# Fitting a minibinder to a HigA antitoxin

A phenylalanine presents its ring from one of the target's helices, with serine and threonine in the neighbouring loop and charged side chains around the site. The target is a HigA family addiction module antitoxin from the Rhizobium/Agrobacterium group, possibly a single domain of it.

Target sequence: MRHVSPLDGPTAEPSGPGSALADLLKKINVSQEDFADAIQTSRFTVNQIVNGKRKVTTAMALKIAKSTNTSAAFWLNLQRDVDAYEAHLRIAEELEAVRVVRKATPPELLVVHLD

Starting binder, a 73-residue minibinder: PPNYTEQELDELAMQLKIFPRNPGTPSGALYLAFIRRHGFSREQLREIIRSAGVEDEAEIERKLDAIERALAQ

Predicted structure:
């Protein structure tokens, strides 16, 4: 029996960092304008990020993380989820032609002896 | 004493709010591994989901069921 990891590809459109940021700003009662000022960017840029119209870059993730006491990795990982979903849709046909050079090991053969 | 930080707990809470929309994503795998490593109980996960602002008890129970199914894999 073959196990298929739930992470082998996207199953549904991920929420992304924009909605997470909107929720966080609402939770801590900070307006998009005040947040934009705090991270030294425009309200337009923050609004675009919140609405999913602008990607969170590494530089932006650092600013968001510092300002909100979160890790930059959290924001970048959410952006990566979106990017992976979009890439999978874009190259779905190409992926069909990609050859497997390492097959999964059946679970019953994955034995780790711990002494 | 817990072996995770307040920051890690806040980030887990934010991820569980959007679960299960992300189980097929790299982020979902990381937070499932985090849950497995620290052995959070169903009751602890319920409180974490509530702290993220999820108020609908039926939604919370559905999320808990989905998380437990994912952990069993």
């Amino acid at each position: 029996m073959r196990h298929v990891s739930p992470l082998d590809g996207p199953t549904a459109e991920p929420s992304g960092p924009g909605s997470a940021l909107a929720d966080l700003l609402k939770k801590i009662n900070v307006s998009q304008e005040d947040f934009a000022d705090a991270i030294q960017t425009s309200r337009f840029t923050v609004n675009q990020i919140v609405n999913g119209k602008r990607k969170v870059t590494t530089a932006m993730a650092l600013k968001i993380a510092k300002s909100t006491n979160t890790s930059a990795a959290f924001w970048l990982n959410l952006q990566r989820d979106v990017d992976a979903y979009e890439a999978h849709l874009r190259i779905a046909e190409e992926l069909e032609a990609v050859r497997v050079v390492r097959k999964a090991t059946p679970p019953e053969l994955l034995v780790v002896h711990l002494d | 004493p817990p072996n995770y930080t307040e920051q890690e707990l806040d980030e887990l809470a934010m991820q569980l709010k959007i679960f299960p929309r992300n189980p097929g994503t790299p982020s979902g795998a990381l937070y499932l591994a985090f849950i497995r490593r620290h052995g959070f109980s169903r009751e602890q996960l319920r409180e974490i989901i509530r702290s993220a602002g999820v108020e609908d008890e039926a939604e919370i129970e559905r999320k808990l069921d989905a998380i437990e199914r994912a952990l069993a894999q």

Every structure and every change in binding here is computed, and none is measured. Each candidate is built on the incumbent, the best design so far, and compared with it. Replacements are always in the binder, and target residues are marked as such.

## Candidate 1

Problem: What follows from Gln15→Phe + Ile18→His in helix 1 + Glu55→Thr in a loop?

Solution: The set is predicted to be helpful and becomes the incumbent. His18 keeps isoleucine's packing against target Ser15 and adds a hydrogen bond to target Asp23, which a hydrocarbon cannot do. Gln15 grazes target Phe74 and Leu78, Phe15 only the latter, and position 55 has no lasting contact either way. The new bond may matter, but no replacement is isolated.

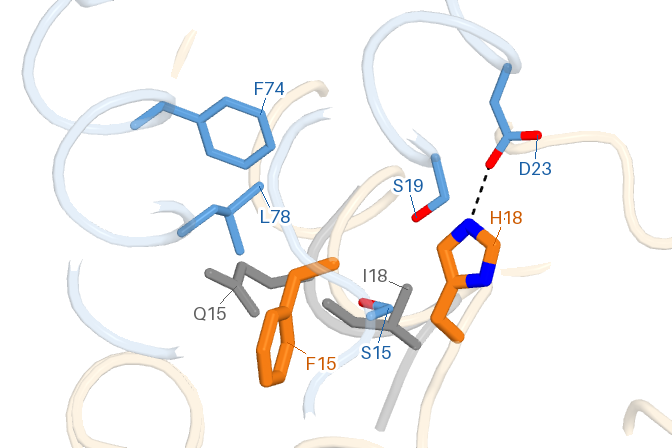
Ile18→His and Gln15→Phe near target Ser15, Asp23, Phe74 and Leu78, with old side chains gray, new ones orange and target residues blue. The close-ups each come from a single predicted structure, whose polar contacts are dashed; the text goes by what most predictions agree on, which may be fewer bonds.

## Candidate 2

Problem: How does Gln7→Ile, in helix 1, fare?

Solution: It is predicted to be harmless but no gain, so the incumbent stays. Glutamine rests against target Thr70 and Ser71, whereas isoleucine only brushes target Asn69 and Thr70. Loosening this contact apparently costs little here.

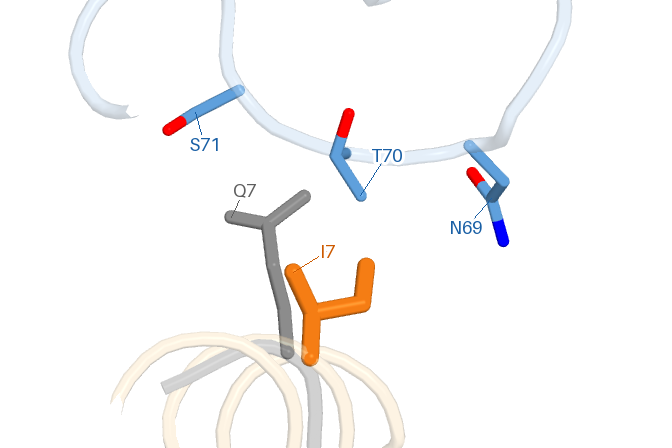
Gln7→Ile beside target Asn69, Thr70 and Ser71.

## Candidate 3

Problem: What does Glu11→Lys + Gly24→Tyr + Tyr31→Ile do?

Solution: The prediction is very harmful, and the candidate is dropped. In the incumbent, Glu11 of helix 1 hydrogen-bonds to target Ser71, including its backbone, and lies against target Phe74. Loop residue Gly24 skims target Gly9, Pro10 and Thr11, and Tyr31 of helix 2 skims target Phe74. The variant has no reliable pose. Lysine cannot accept hydrogen bonds as glutamate does, though the other replacements may also contribute.

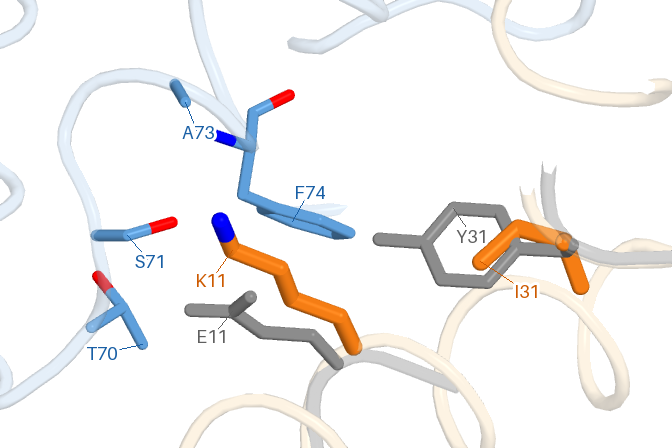
Glu11→Lys and Tyr31→Ile laid onto the earlier pose, near target Ser71 and Phe74.

## Candidate 4

Problem: What is the effect of Arg21→Tyr, in the loop after helix 1?

Solution: This replacement is predicted to be neutral and is not kept. Although Arg21 bonds to the backbone of target Glu13 in the starting design, it has no persistent contact in the incumbent. Tyrosine finds none either.

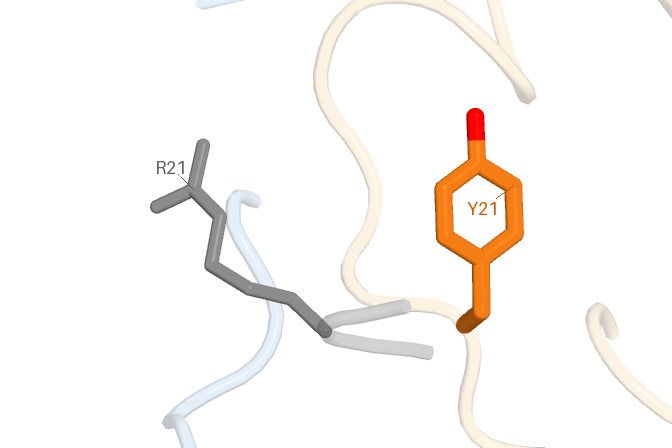
Arg21→Tyr, with the old binder laid onto the new pose and no target residue close enough to draw.

## Candidate 5

Problem: How does Arg21→Lys compare?

Solution: Lysine is predicted to be helpful and is carried forward. It keeps the positive charge and just reaches target Thr11, where arginine has no stable partner. So faint a contact does not explain the gain.

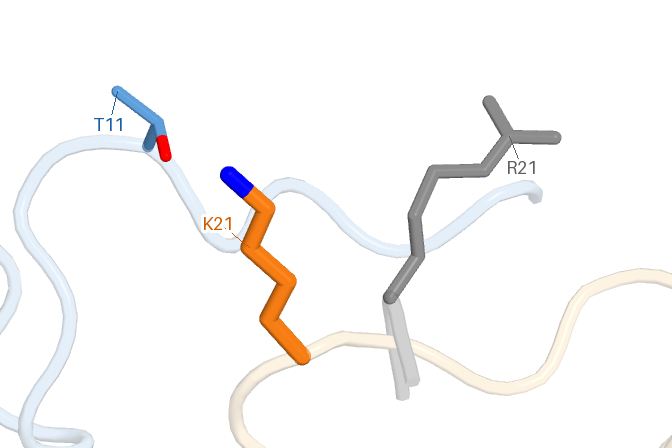
Arg21→Lys near target Thr11, with the old binder laid onto the new pose.

## Candidate 6

Problem: What comes of Glu11→Thr + Ser27→Lys?

Solution: Together they are predicted to be severely harmful, and the incumbent stands. Besides Glu11's bonds to target Ser71, the pair puts at stake those of Ser27 in helix 2, which bonds to the backbone of target Asn77 and, through side chain and backbone, to target Asp81. No dependable pose emerges. Threonine may be too short and lysine too long, but their effects cannot be separated.

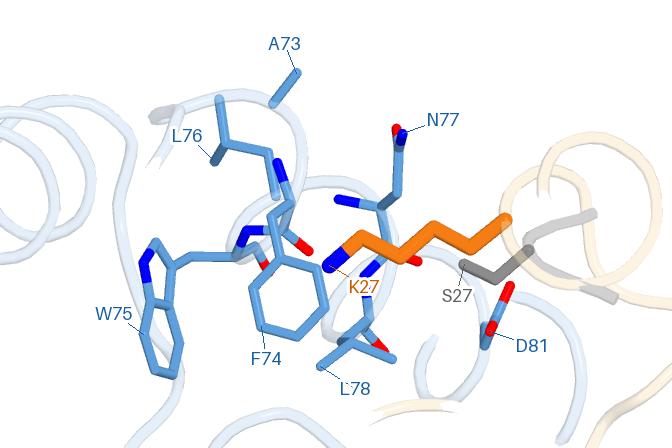
Ser27→Lys laid onto the earlier pose, near target Asn77, Leu78 and Asp81.

## Candidate 7

Problem: How does the binder respond to Asp10→Pro + Glu11→Asp + Lys21→Thr?

Solution: The trio is rejected, being predicted to be strongly harmful. Asp10 and Lys21 only graze target Lys27 and Thr11 respectively, while Glu11 holds target Ser71. The variant cannot be placed with confidence. Aspartate keeps the charge with less reach, and proline tends to break a helix, so either could be responsible.

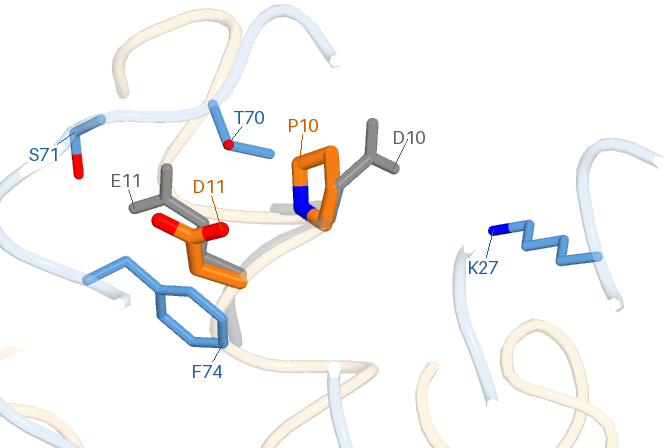
Glu11→Asp and Asp10→Pro laid onto the earlier pose, near target Lys27, Ser71 and Phe74.

## Candidate 8

Problem: What happens with His18→Phe?

Solution: It is predicted to be helpful, giving a new incumbent. Phenylalanine gives up the hydrogen bond to target Asp23 but spreads across target Ser15, Ser19, Ala20 and Asp23. Elsewhere, Lys21 settles against target Ser15 and the backbone of Ser51 bonds to target Lys27, while Pro26 leaves target Arg80. Broader packing seems able to repay the lost bond.

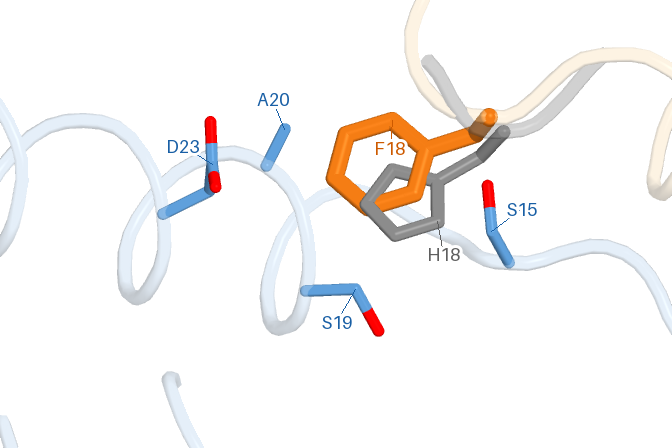
His18→Phe against target Ser15, Ser19, Ala20 and Asp23.

## Candidate 9

Problem: Where does Asp10→Glu + Phe18→His lead?

Solution: The pair is predicted to be helpful and takes over as incumbent. Glu10 forms a salt bridge with target Lys27, which the shorter aspartate does not hold. His18 trades the broad packing back for its bond to target Asp23, and the recent Lys21 and Ser51 contacts disappear. This design differs from candidate 5 only at position 10, which points to glutamate as the source of the gain.

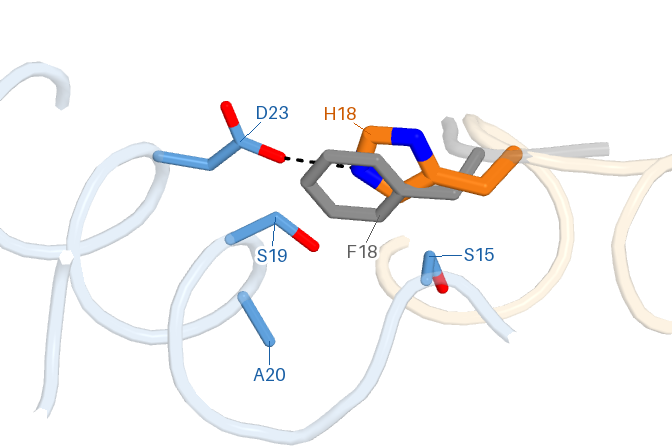
Phe18→His beside target Ser15, Ser19, Ala20 and Asp23.

## Candidate 10

Problem: What does Met14→Ile, in helix 1, bring?

Solution: The change is predicted to be harmful, so methionine stays. Both residues pack against target Leu24 and Phe74, and isoleucine adds target Ala20. Glu11 also gains packing with target Thr70, and Tyr31 with target Phe74. The contacts do not account for the loss; perhaps flexible methionine fits this hydrophobic patch better than a branched side chain.

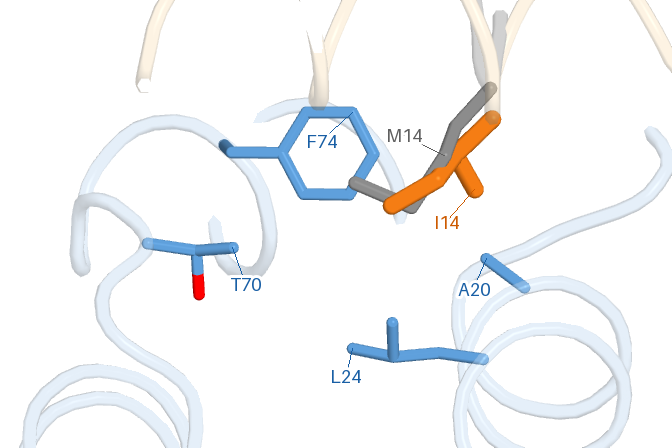
Met14→Ile among target Ala20, Leu24, Thr70 and Phe74.

## Candidate 11

Problem: What results from Glu11→Trp + Asn22→Tyr?

Solution: This combination is predicted to be very harmful and is discarded. It removes both Glu11, the partner of target Ser71, and loop residue Asn22, which hydrogen-bonds to target Ser15 and its backbone. No trustworthy pose remains. Bulky rings plausibly fail to reproduce these polar fits, at one position or both.

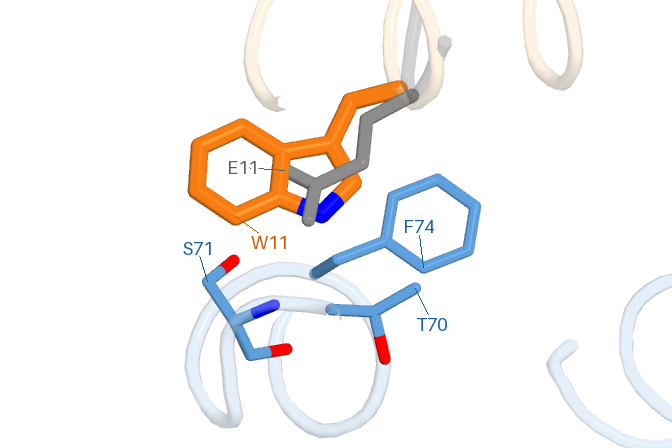
Glu11→Trp laid onto the earlier pose, near target Thr70, Ser71 and Phe74.

## Candidate 12

Problem: How does Pro26→Gln + Tyr31→Phe, in helix 2, turn out?

Solution: Predicted to be harmful, it leaves the incumbent in place. Pro26 packs against target Pro6 and Asp81; Gln26 instead lies against target Arg80 and bonds through its backbone to target Asp81. Phe31 presses on target Phe74, which tyrosine only brushes. The whole pose shifts, so these local gains may come at a cost to the overall fit.

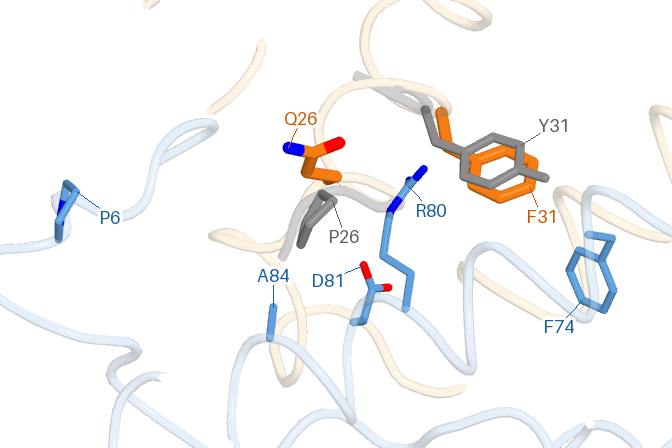
Pro26→Gln and Tyr31→Phe near target Pro6, Phe74, Arg80 and Asp81.

## Candidate 13

Problem: What about Leu30→Gln, also in helix 2?

Solution: Glutamine is predicted to be harmful here and is not adopted. Leucine lightly touches target Asn77, while glutamine hydrogen-bonds to target Arg80. However, Pro26 loses its packing against target Asp81. An exposed bond competes with water and may not repay that disturbance.

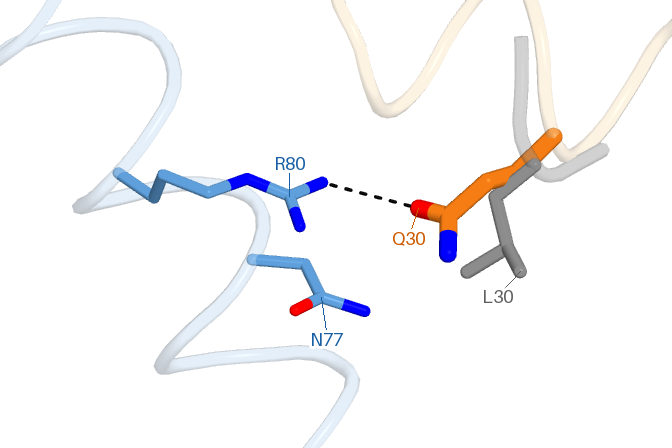
Leu30→Gln beside target Asn77 and Arg80.

## Candidate 14

Problem: What is the result of Met14→Ile + Lys17→Ala + Pro26→Gln?

Solution: The set is predicted to be markedly harmful and is set aside. Alanine forfeits the packing and salt bridge that Lys17, in helix 1, makes with target Asp23. Ile14 keeps target Leu24 and Phe74, and Gln26 exchanges target Pro6 and Asp81 for Arg80. Glu11, Phe15 and His18 gain packing, but Gln7 loses a bond to the backbone of target Asn69. The missing salt bridge is a likely contributor, though Ile14 is already unfavorable alone.

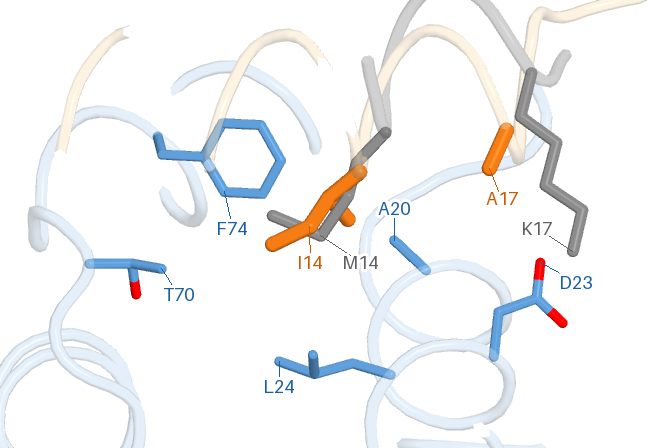
Met14→Ile and Lys17→Ala near target Asp23, Leu24 and Phe74.

## Candidate 15

Problem: What does Glu11→Ala do by itself?

Solution: It is predicted to be highly harmful, and glutamate is retained. Alanine still packs against target Phe74, but the hydrogen bonds to target Ser71 vanish. This isolates position 11 and suggests that its well-placed carboxylate is essential, consistent with candidates 3, 6, 7 and 11.

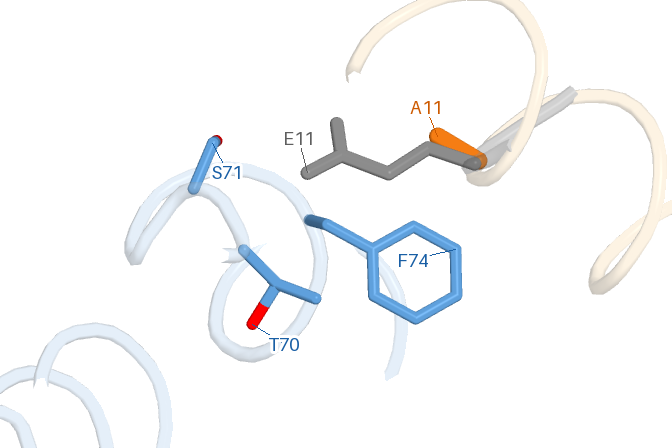
Glu11→Ala beside target Thr70, Ser71 and Phe74.

## Candidate 16

Problem: How does Pro23→Ala + Pro26→Gln fare?

Solution: The pair is predicted to be helpful and becomes the incumbent. Loop position 23 has no sustained contact before or after. Gln26 leaves proline's partners, target Pro6 and Asp81, to pack against and hydrogen-bond with target Arg80. Phe15 gains packing with target Leu78 and Ser51 regains target Lys27, although Glu10 loses its salt bridge. Gln26 lacks the Arg80 bond in candidates 12 and 14, so Ala23 may help position it; neither replacement is tested alone.

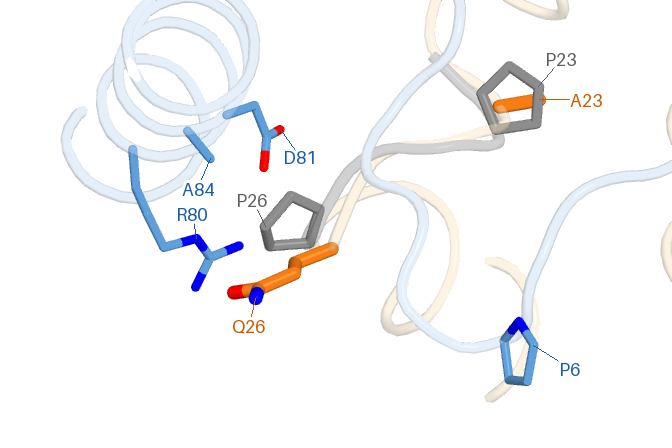
Pro26→Gln and Pro23→Ala, with target Pro6, Arg80 and Asp81.

## Candidate 17

Problem: What follows from Arg37→Glu, in helix 2?

Solution: The charge reversal is predicted to be harmless, with no benefit, and is not kept. Neither side chain engages the target, which probably explains the indifference.

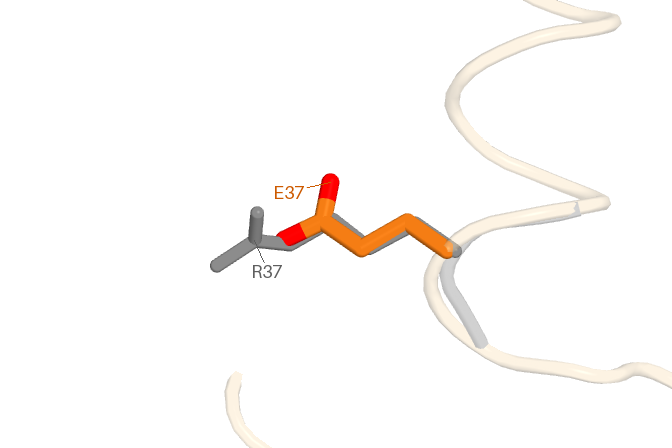
Arg37→Glu, with no target residue close enough to draw.

## Candidate 18

Problem: What comes of Gln7→His + Gln26→Asn?

Solution: These replacements are predicted to be very harmful, and the incumbent holds. Gln7 bonds to the backbone of target Asn69 and packs against target Thr70 and Ser71; histidine merely grazes target Asn69 and Ser71. Asn26, shorter than glutamine, loses the bond to target Arg80 and only brushes it and target Asp81. The earlier tolerance of Ile7 casts suspicion on position 26, without settling the matter.

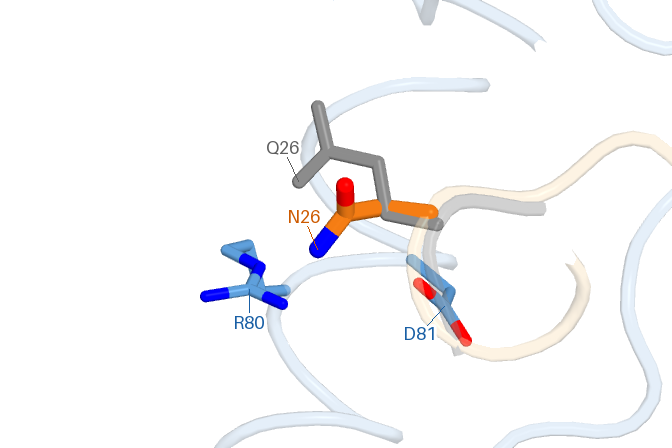
Gln26→Asn beside target Arg80 and Asp81.

## The resulting design

Candidate 16 is the best overall, with a confidently modelled interface and predicted binding far better than the start. It carries Asp10→Glu + Gln15→Phe + Ile18→His + Arg21→Lys + Pro23→Ala + Pro26→Gln + Glu55→Thr.

Final sequence: PPNYTEQELEELAMFLKHFPKNAGTQSGALYLAFIRRHGFSREQLREIIRSAGVTDEAEIERKLDAIERALAQ

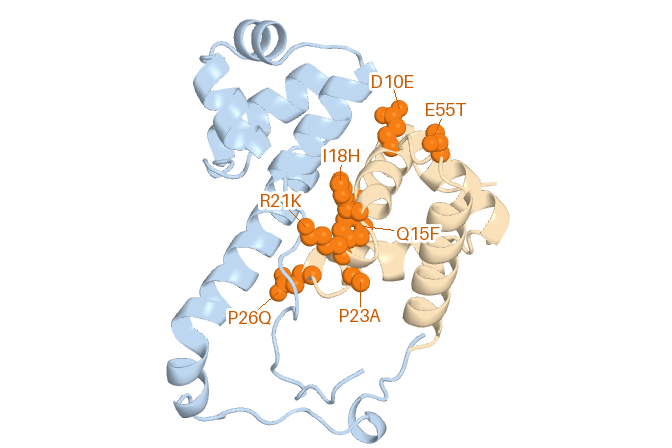
The whole final complex, target pale blue and binder pale orange, with side chains that differ from the start as orange spheres.

## What this target wants

Most clearly, the predictions favor glutamate at binder position 11, bonding to target Ser71 beside target Phe74. Further along helix 1, they favor flexible, hydrophobic Met14 against target Leu24 and Phe74, and positive Lys17 opposite target Asp23. Position 18 accepts either histidine's hydrogen bond or phenylalanine's broader packing. Glu10 and Lys21 are also favored, though neither keeps a firm final contact.

Around target Arg80 and Asp81, the favored design uses small hydroxyl side chains, Thr25 and Ser27, and the longer amide of Gln26, accompanied by Ala23. Gln7, Phe15 and the backbone of Ser51 complete the interface.

The predictions disfavor replacing Glu11, putting isoleucine at 14 or glutamine at 30, and combinations that remove Lys17, Asn22 or Ser27 or shorten Gln26. Added contacts do not guarantee better predicted binding, so the safer course is to preserve the existing polar partnerships.